A minibinder against a putative PIN family toxin

The starting design was a 73-residue minibinder that laid its first and fourth helices against a largely helical surface of a putative PIN family toxin, part of a toxin-antitoxin system from Bacillota. All structures and outcomes described here were computed, and none has been tested in the laboratory.

Target sequence: MIKAAIDTNILVSALLSPSGSPAKVIDCVLNGNVIMCYDSRIIAEYQEVLVRPKFGFEKKLVRQLIDFILHSGISVVPIPILDAFEDEDDKMFYEVAKTAKAYVVTGNEKHFPSDPIVITPQKFLSVVI

Starting binder: MELKALFEILLRFLEYLQKNGMTLDEALEQNGISREELERIAEEFLEEAKKKNNRPYYIFAKIFFRFFFGRPP

The predicted pose of the binder on its target:
Amino acid sequence: MIKAAIDTNILVSALLSPSGSPAKVIDCVLNGNVIMCYDSRIIAEYQEVLVRPKFGFEKKLVRQLIDFILHSGISVVPIPILDAFEDEDDKMFYEVAKTAKAYVVTGNEKHFPSDPIVITPQKFLSVVI
Amino acid sequence: MELKALFEILLRFLEYLQKNGMTLDEALEQNGISREELERIAEEFLEEAKKKNNRPYYIFAKIFFRFFFGRPP
């Protein structure tokens, strides 16, 4: 049972294309091999980003995806991390993951502390398979 | 059947259940649809979404299967 806080860009990429490691990571979630970890800040970001007009996703479909994440995943009350992040919006994924003893799955590892739990989607798939 | 039409059928059924608080069996009976018929429609939708490379619909189909059938297709 592998747990992950999944960067919003991974979720967007998986919705836009059937190929590549982001799509495969989300397939692992849909198949029950990976459990998503989140808090209210992460859900709010997913909701805000996924409904942006430039992506063209149907709002009712986005609602059903968010509802799935809420019911199938783990809601986390994170322990705050006092260190400053260059982008504070990335901090919430790391806080949730550290608290839940989960991975952070991101294509932007450089935005996160040097920590083995911060992992690319490609490397994460090697852990899950 | 057209991919969007299949989506609307499945979404309408899902939203009907959510709004009315009924069990899957109750909703199937009220709509005159067997579980096997609903599964066939969902399988057709998944196949068409995959064939046309429509990732949002593919993901919705997988959610539908997991939510109602407790398994991947």
């Amino acid at each position: 049972m592998i747990k992950a806080a999944i960067d919003t860009n991974i979720l967007v990429s998986a919705l836009l294309s059937p190929s590549g490691s982001p799509a495969k990571v989300i397939d692992c979630v849909l198949n029950g091999n990976v459990i998503m970890c989140y808090d209210s800040r992460i859900i709010a970001e997913y909701q805000e980003v996924l409904v942006r007009p430039k992506f063209g996703f149907e709002k009712k479909l986005v609602r059903q995806l968010i509802d799935f994440i809420l019911h199938s995943g783990i809601s986390v009350v994170p322990i705050p991390i006092l260190d400053a992040f260059e982008d504070e919006d990335d901090k919430m994924f790391y806080e949730v993951a550290k608290t839940a003893k989960a991975y952070v799955v991101t294509g932007n590892e450089k935005h996160f502390p040097s920590d083995p739990i911060v992992i690319t989607p490609q490397k994460f798939l090697s852990v899950v398979i | 059947m057209e991919l969007k039409a299949l989506f609307e059928i499945l979404l309408r059924f899902l939203e009907y259940l959510q709004k009315n608080g009924m069990t899957l069996d109750e909703a199937l009976e009220q709509n005159g649809i067997s579980r096997e018929e609903l599964e066939r429609i969902a399988e057709e939708f998944l196949e068409e979404a995959k064939k046309k490379n429509n990732r949002p619909y593919y993901i919705f189909a997988k959610i539908f299967f997991r939510f109602f059938f407790g398994r991947p297709p």

The binder's first helix ran along the target's Glu58, Lys60, Leu61 and Gln64. Its fourth helix covered the target's hydrophobic Leu15, Leu30, Leu61, Leu65 and Phe68, with an arginine toward each end, binder Arg55 and Arg66, hydrogen bonding to the target backbone. Each step changed the best design so far, the incumbent, and was compared with it.

The first step combined p.Asn53Val and p.Arg55Tyr, and predicted affinity was far lower. Binder Asn53 had only grazed target Pro18. Arg55, though, had hydrogen bonded to the backbone of target Ala14 and Ala23, formed a salt bridge with Asp27, and lain against Leu15, Ser17, Pro18 and Ala23. Tyrosine lacks that charge and fan of hydrogen bond donors, a plausible reason why the variant could not be placed reliably.

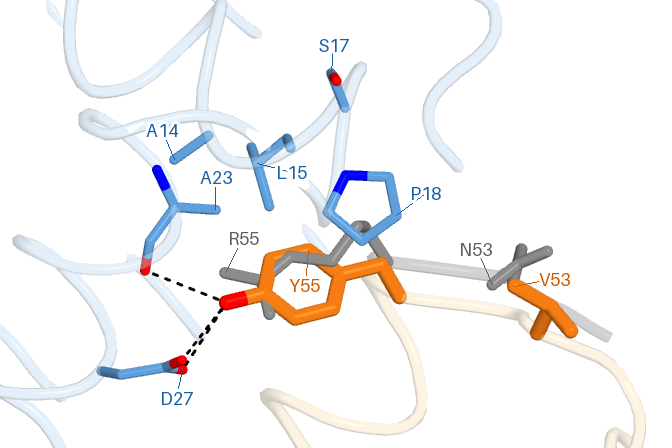
The changes p.Arg55Tyr and p.Asn53Val near target Ala14, Pro18, Ala23 and Asp27, with old side chains in gray, new ones in orange and target residues in blue. Dashes in these pictures mark polar contacts in a single prediction; the text counts only contacts that most of the models share.

With p.Pro56Thr and p.Arg66Thr, the design was much less likely to bind, by the model. Binder Pro56 had rested on target Leu15, Phe57 and Leu61, while Arg66 had reached Phe68 and the backbone of Val29 and Leu30. Threonine is probably too short for the arginine's job, but with no trustworthy pose, either change could be responsible.

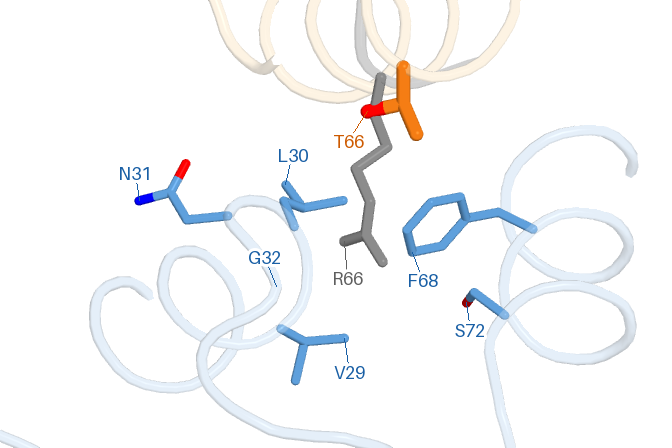
The change p.Arg66Thr beside target Val29, Leu30 and Phe68.

Pairing p.Glu15Tyr with p.Lys62Leu gave a poorer predicted binder. The tyrosine found no lasting contact. Leucine kept the lysine's contact with target Leu30 but could not hydrogen bond to Asn31, and binder Arg66 lost its bond to target Val29. This edge of the site may prefer a side chain with a polar tip.

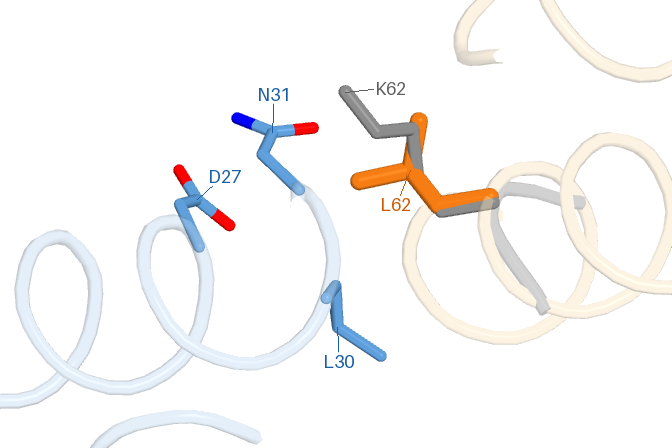
The change p.Lys62Leu with target Asp27, Leu30 and Asn31.

Next, p.Glu15Thr and p.Ile63Tyr were predicted to weaken binding. The threonine made no persistent contact. Binder Ile63 had lain against target Leu65 and Phe68, whereas the bulkier tyrosine met Leu30 and Phe68. Some contacts appeared elsewhere, but binder Arg66 left target Phe68 and binder Gln18 lost its hydrogen bond to target Gln64, suggesting that the ring disturbed the fit.

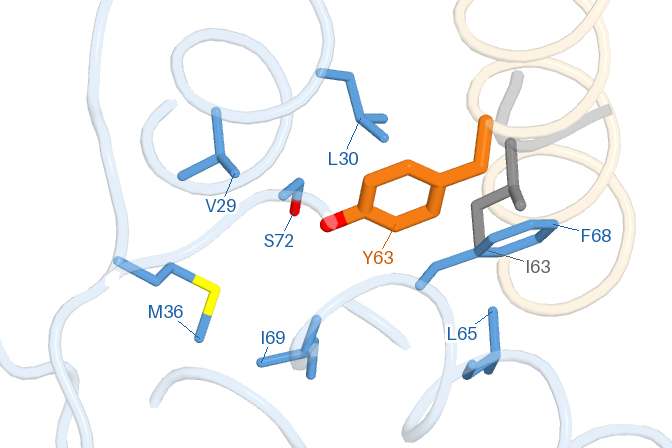
The change p.Ile63Tyr among target Leu30, Leu65 and Phe68.

After p.Leu11Phe and p.Arg55Asn, predicted affinity fell steeply. Phenylalanine touched target Lys60 and Gln64 just as leucine had. Asparagine kept only the bond to target Ala14 and the contact with Pro18. Binder Lys62 took up a salt bridge with target Asp27, but this apparently could not replace the arginine's wider network.

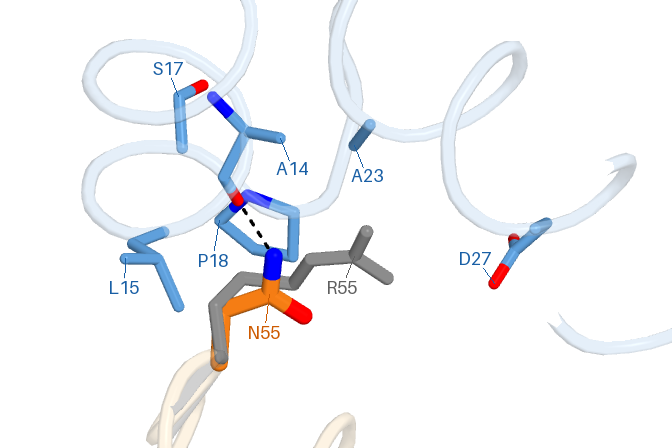
The change p.Arg55Asn near target Ala14, Pro18, Ala23 and Asp27.

The combination of p.Phe7Val and p.Gln18Glu was less likely to bind, by the model. Binder Phe7 had covered target Glu58 and Leu61, and the smaller valine only brushed Leu61. Glutamate gave up the glutamine's hydrogen bond to target Gln64. Both losses may have mattered, despite a new salt bridge from binder Glu15 to target Lys60.

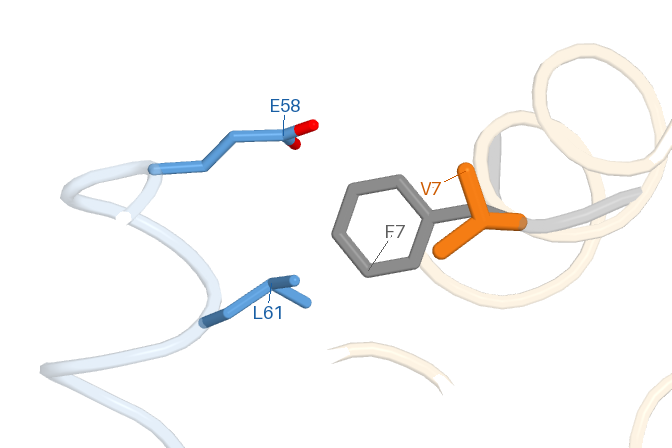
The change p.Phe7Val opposite target Glu58 and Leu61.

Together, p.Leu14Ala and p.Ile59Leu made a far poorer predicted binder. Alanine hardly reached target Gln64, which binder Leu14 had leaned on. The new Leu59 kept target Leu15 and Leu30 and added Ile26. These modest differences do not explain so large a drop.

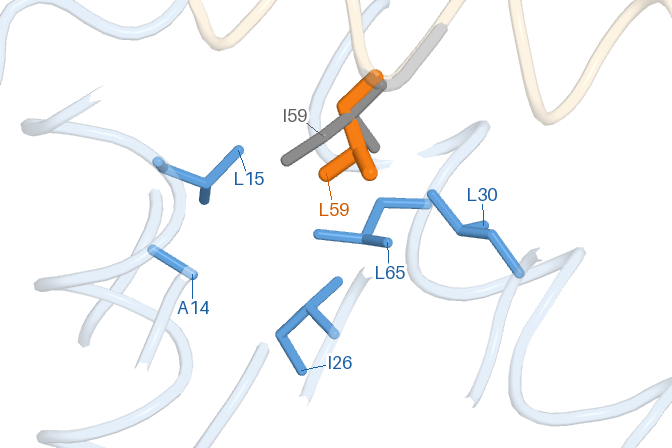
The change p.Ile59Leu among target Leu15, Ile26 and Leu30.

The changes p.Leu11Asp and p.Tyr57Glu were predicted to weaken binding severely, and no dependable pose emerged. Binder Leu11 had nestled against target Lys60 and Gln64, while Tyr57 had contacted Leu61 and hydrogen bonded to Glu58. Two acids removed hydrophobic surface, and the one at position 57 may also have repelled target Glu58.

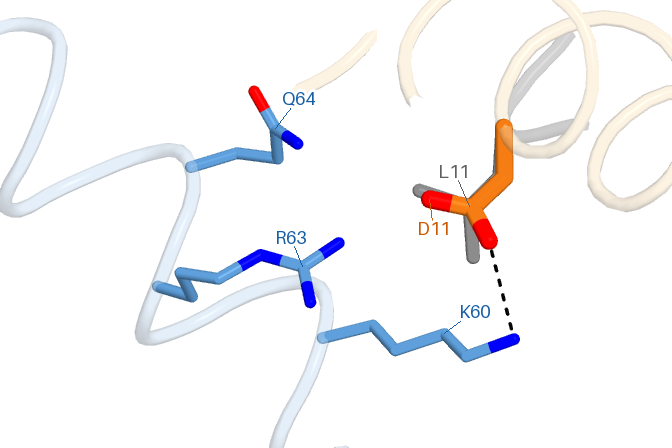
The change p.Leu11Asp facing target Lys60, Arg63 and Gln64.

When p.Leu14Tyr accompanied p.Arg55Tyr, the design was far less likely to bind, by the model. Its placement was too uncertain to show what tyrosine did beside target Gln64. Large losses had now followed arginine's removal alongside three different companion changes, which pointed to binder Arg55 as an anchor, though it was never changed alone.

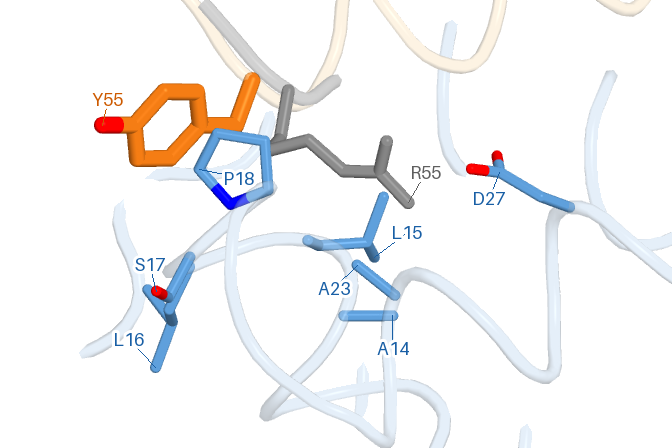
The change p.Arg55Tyr near target Ala14, Leu15, Ala23 and Asp27.

Predicted affinity was lower with p.Leu14Pro and p.Pro56Ala. The new proline still touched target Gln64. Alanine kept target Phe57 and Leu61 and, having the backbone NH that proline lacks, hydrogen bonded to the backbone of Leu15. The contacts reveal little cost, but proline within the binder's first helix may have strained it.

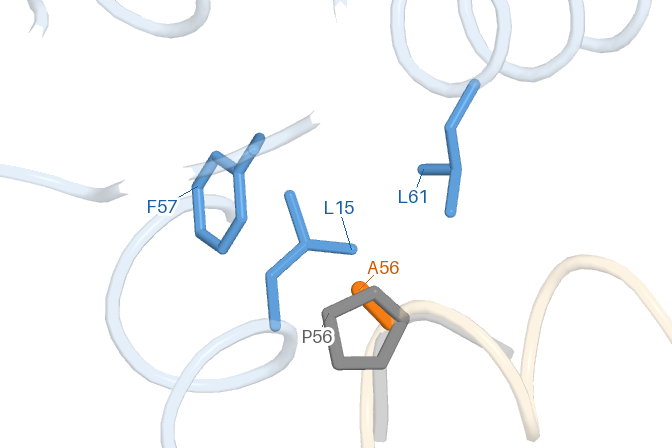
The change p.Pro56Ala against target Leu15, Phe57 and Leu61.

A step with p.Pro56Arg and p.Tyr57Phe produced a much poorer predicted binder, with no convincing pose. It put a long, charged side chain where proline had met a hydrophobic patch, and removed the hydroxyl that could bond to target Glu58. Either could have unsettled the start of the binder's fourth helix.

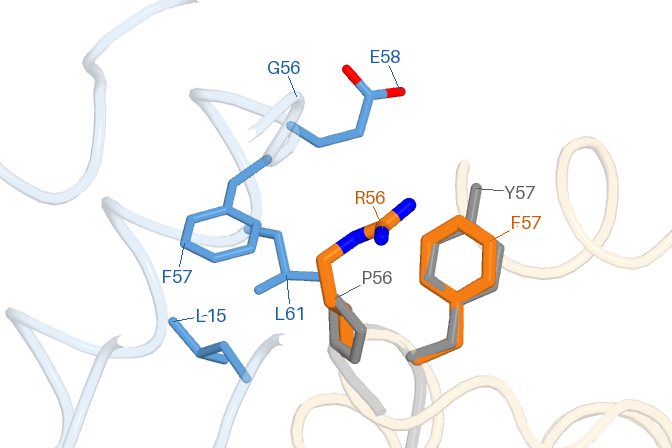
The changes p.Pro56Arg and p.Tyr57Phe beside target Leu15, Phe57, Glu58 and Leu61.

The trio p.Phe7Val, p.Leu14Lys and p.Glu15Gln lowered predicted affinity. Valine again made only glancing contact, and the glutamine had no regular partner. Lysine hydrogen bonded to target Gln64, but binder Gln18 lost its own bond there. As with the earlier valine, binder Pro56 slipped off target Leu61, hinting that Phe7 supported the packing around it.

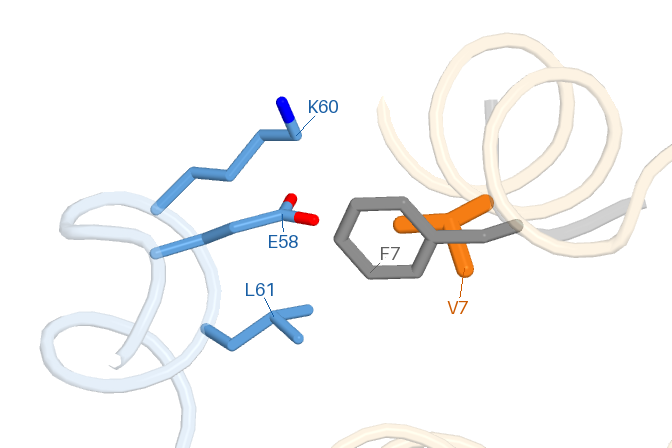
The change p.Phe7Val with target Glu58, Lys60 and Leu61.

With p.Leu14Met and p.Pro72Val, the design was more likely to bind, by the model, and it became the incumbent. Methionine preserved the contact with target Gln64. In the binder's tail, valine settled against target Asn31, which proline had scarcely touched. That closer fit may have helped, though the two effects cannot be separated.

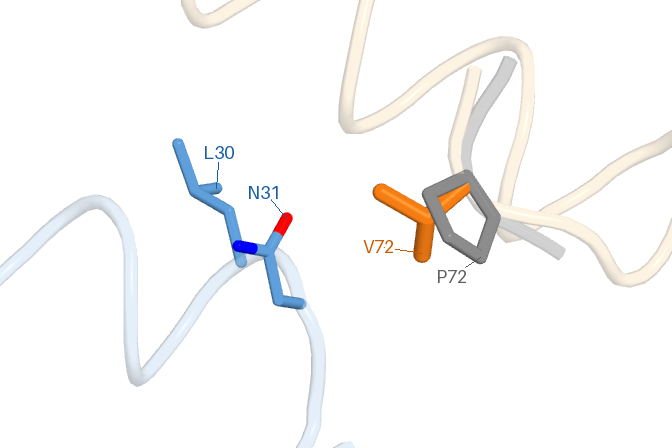
The change p.Pro72Val next to target Leu30 and Asn31.

Adding p.Lys19Glu and p.Ile59Val was predicted to strengthen binding, and both were carried forward. Neither residue at position 19 held onto the target. Valine kept target Leu15 and Leu30 with one carbon fewer, while binder Pro56 lost touch with target Leu15. The contacts leave the gain unexplained.

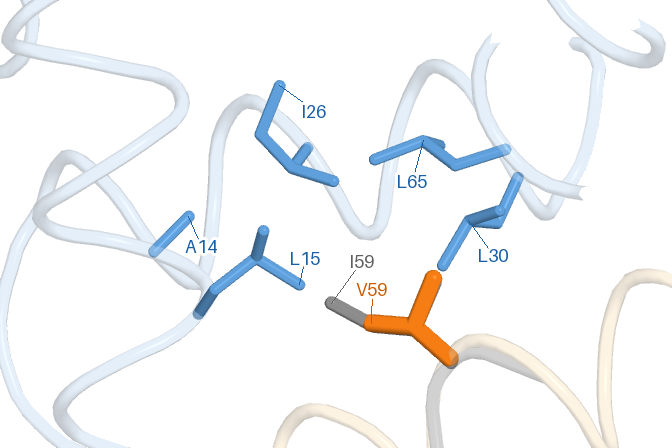
The change p.Ile59Val among target Leu15, Ile26 and Leu30.

Against this incumbent, p.Glu8Arg and p.Ile63Glu gave a poorer predicted binder. Arginine removed a like-charge pairing with target Glu58 but found no partner, and binder Lys4 lost its salt bridge to that residue. Glutamate, like tyrosine before it, traded target Leu65 for Leu30 while keeping Phe68. A charge probably sat badly in such oily surroundings.

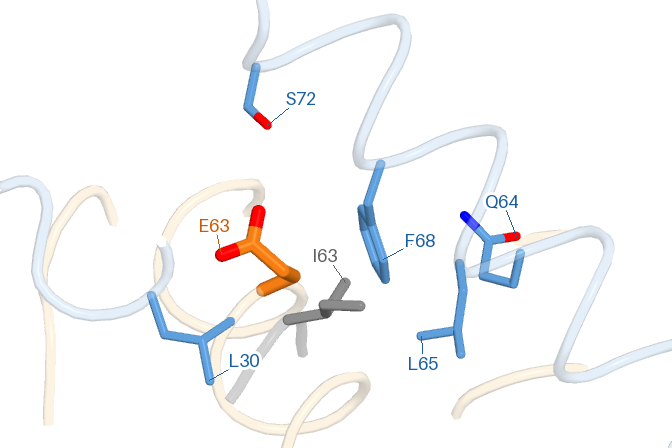
The change p.Ile63Glu among target Leu30, Leu65 and Phe68.

Predicted affinity was higher after p.Phe13Met, p.Met14Leu and p.Ala27Val, giving a new incumbent. The restored leucine lay against target Gln64 as methionine had, and binder positions 13 and 27 stayed clear of the target. Binder Arg66 lost its bond to target Val29, but binder Phe67 now met target Asp67, Phe68 and His71. Repacking within the binder may have brought that ring into play.

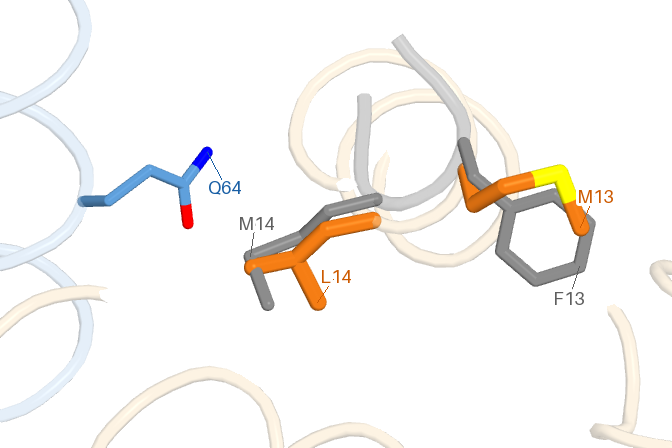
The changes p.Met14Leu and p.Phe13Met, shown with target Gln64.

The pair p.Phe60Leu and p.Arg71Glu was predicted to weaken binding. Position 71 made no lasting contact in either form. Leucine still reached target Leu61 and Gln64, but binder Phe7 came away from target Glu58 and Leu61, so the larger ring may have helped hold it in place.

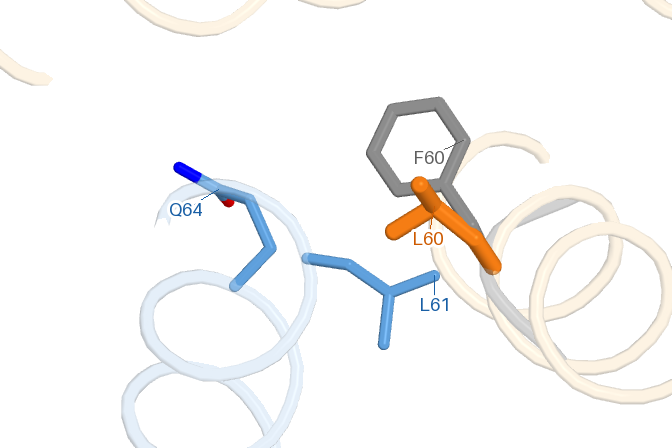
The change p.Phe60Leu against target Leu61 and Gln64.

The best design overall carried p.Phe13Met, p.Lys19Glu, p.Ala27Val, p.Ile59Val and p.Pro72Val. It was a far better predicted binder than the start, with a confidently modelled interface that also included a salt bridge from binder Glu15 to target Arg63.

Final binder: MELKALFEILLRMLEYLQENGMTLDEVLEQNGISREELERIAEEFLEEAKKKNNRPYYVFAKIFFRFFFGRVP

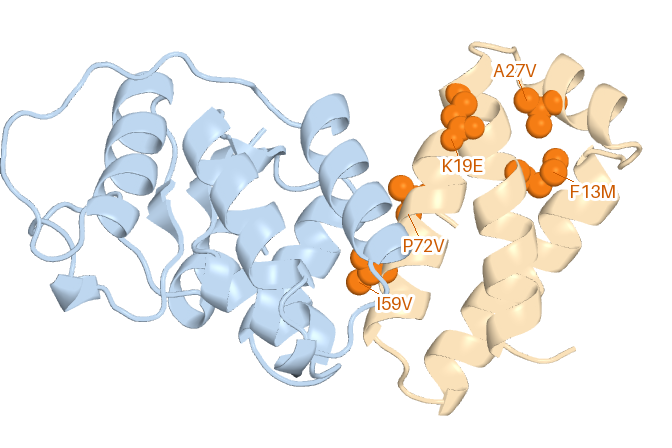
The final complex, with the target in pale blue, the binder in pale orange and side chains that differ from the start as orange spheres.

Because changes came in groups, the lessons for single positions are inferences. The predictions favor a binder with arginine at 55, bridging to target Asp27 and bonding to the backbone of Ala14 and Ala23. They favor binder Pro56, Tyr57, Phe7 and Phe60 around target Leu61, and compact, branched hydrophobics, binder Val59 and Ile63, on target Leu15, Leu30, Leu65 and Phe68. Along target Gln64, the preferred binder residues were leucine at 11, leucine or methionine at 14, and glutamine at 18. Near the end of the chain, binder Lys62 and Arg66 supplied long side chains with polar tips for target Asn31 and the Leu30 backbone, while binder Phe67 and Val72 extended the packing.

The predictions disfavor replacing binder Arg55, shrinking the rings at 7 and 60, putting proline inside the first helix, and placing charges at the packed positions 11, 56, 57 and 63.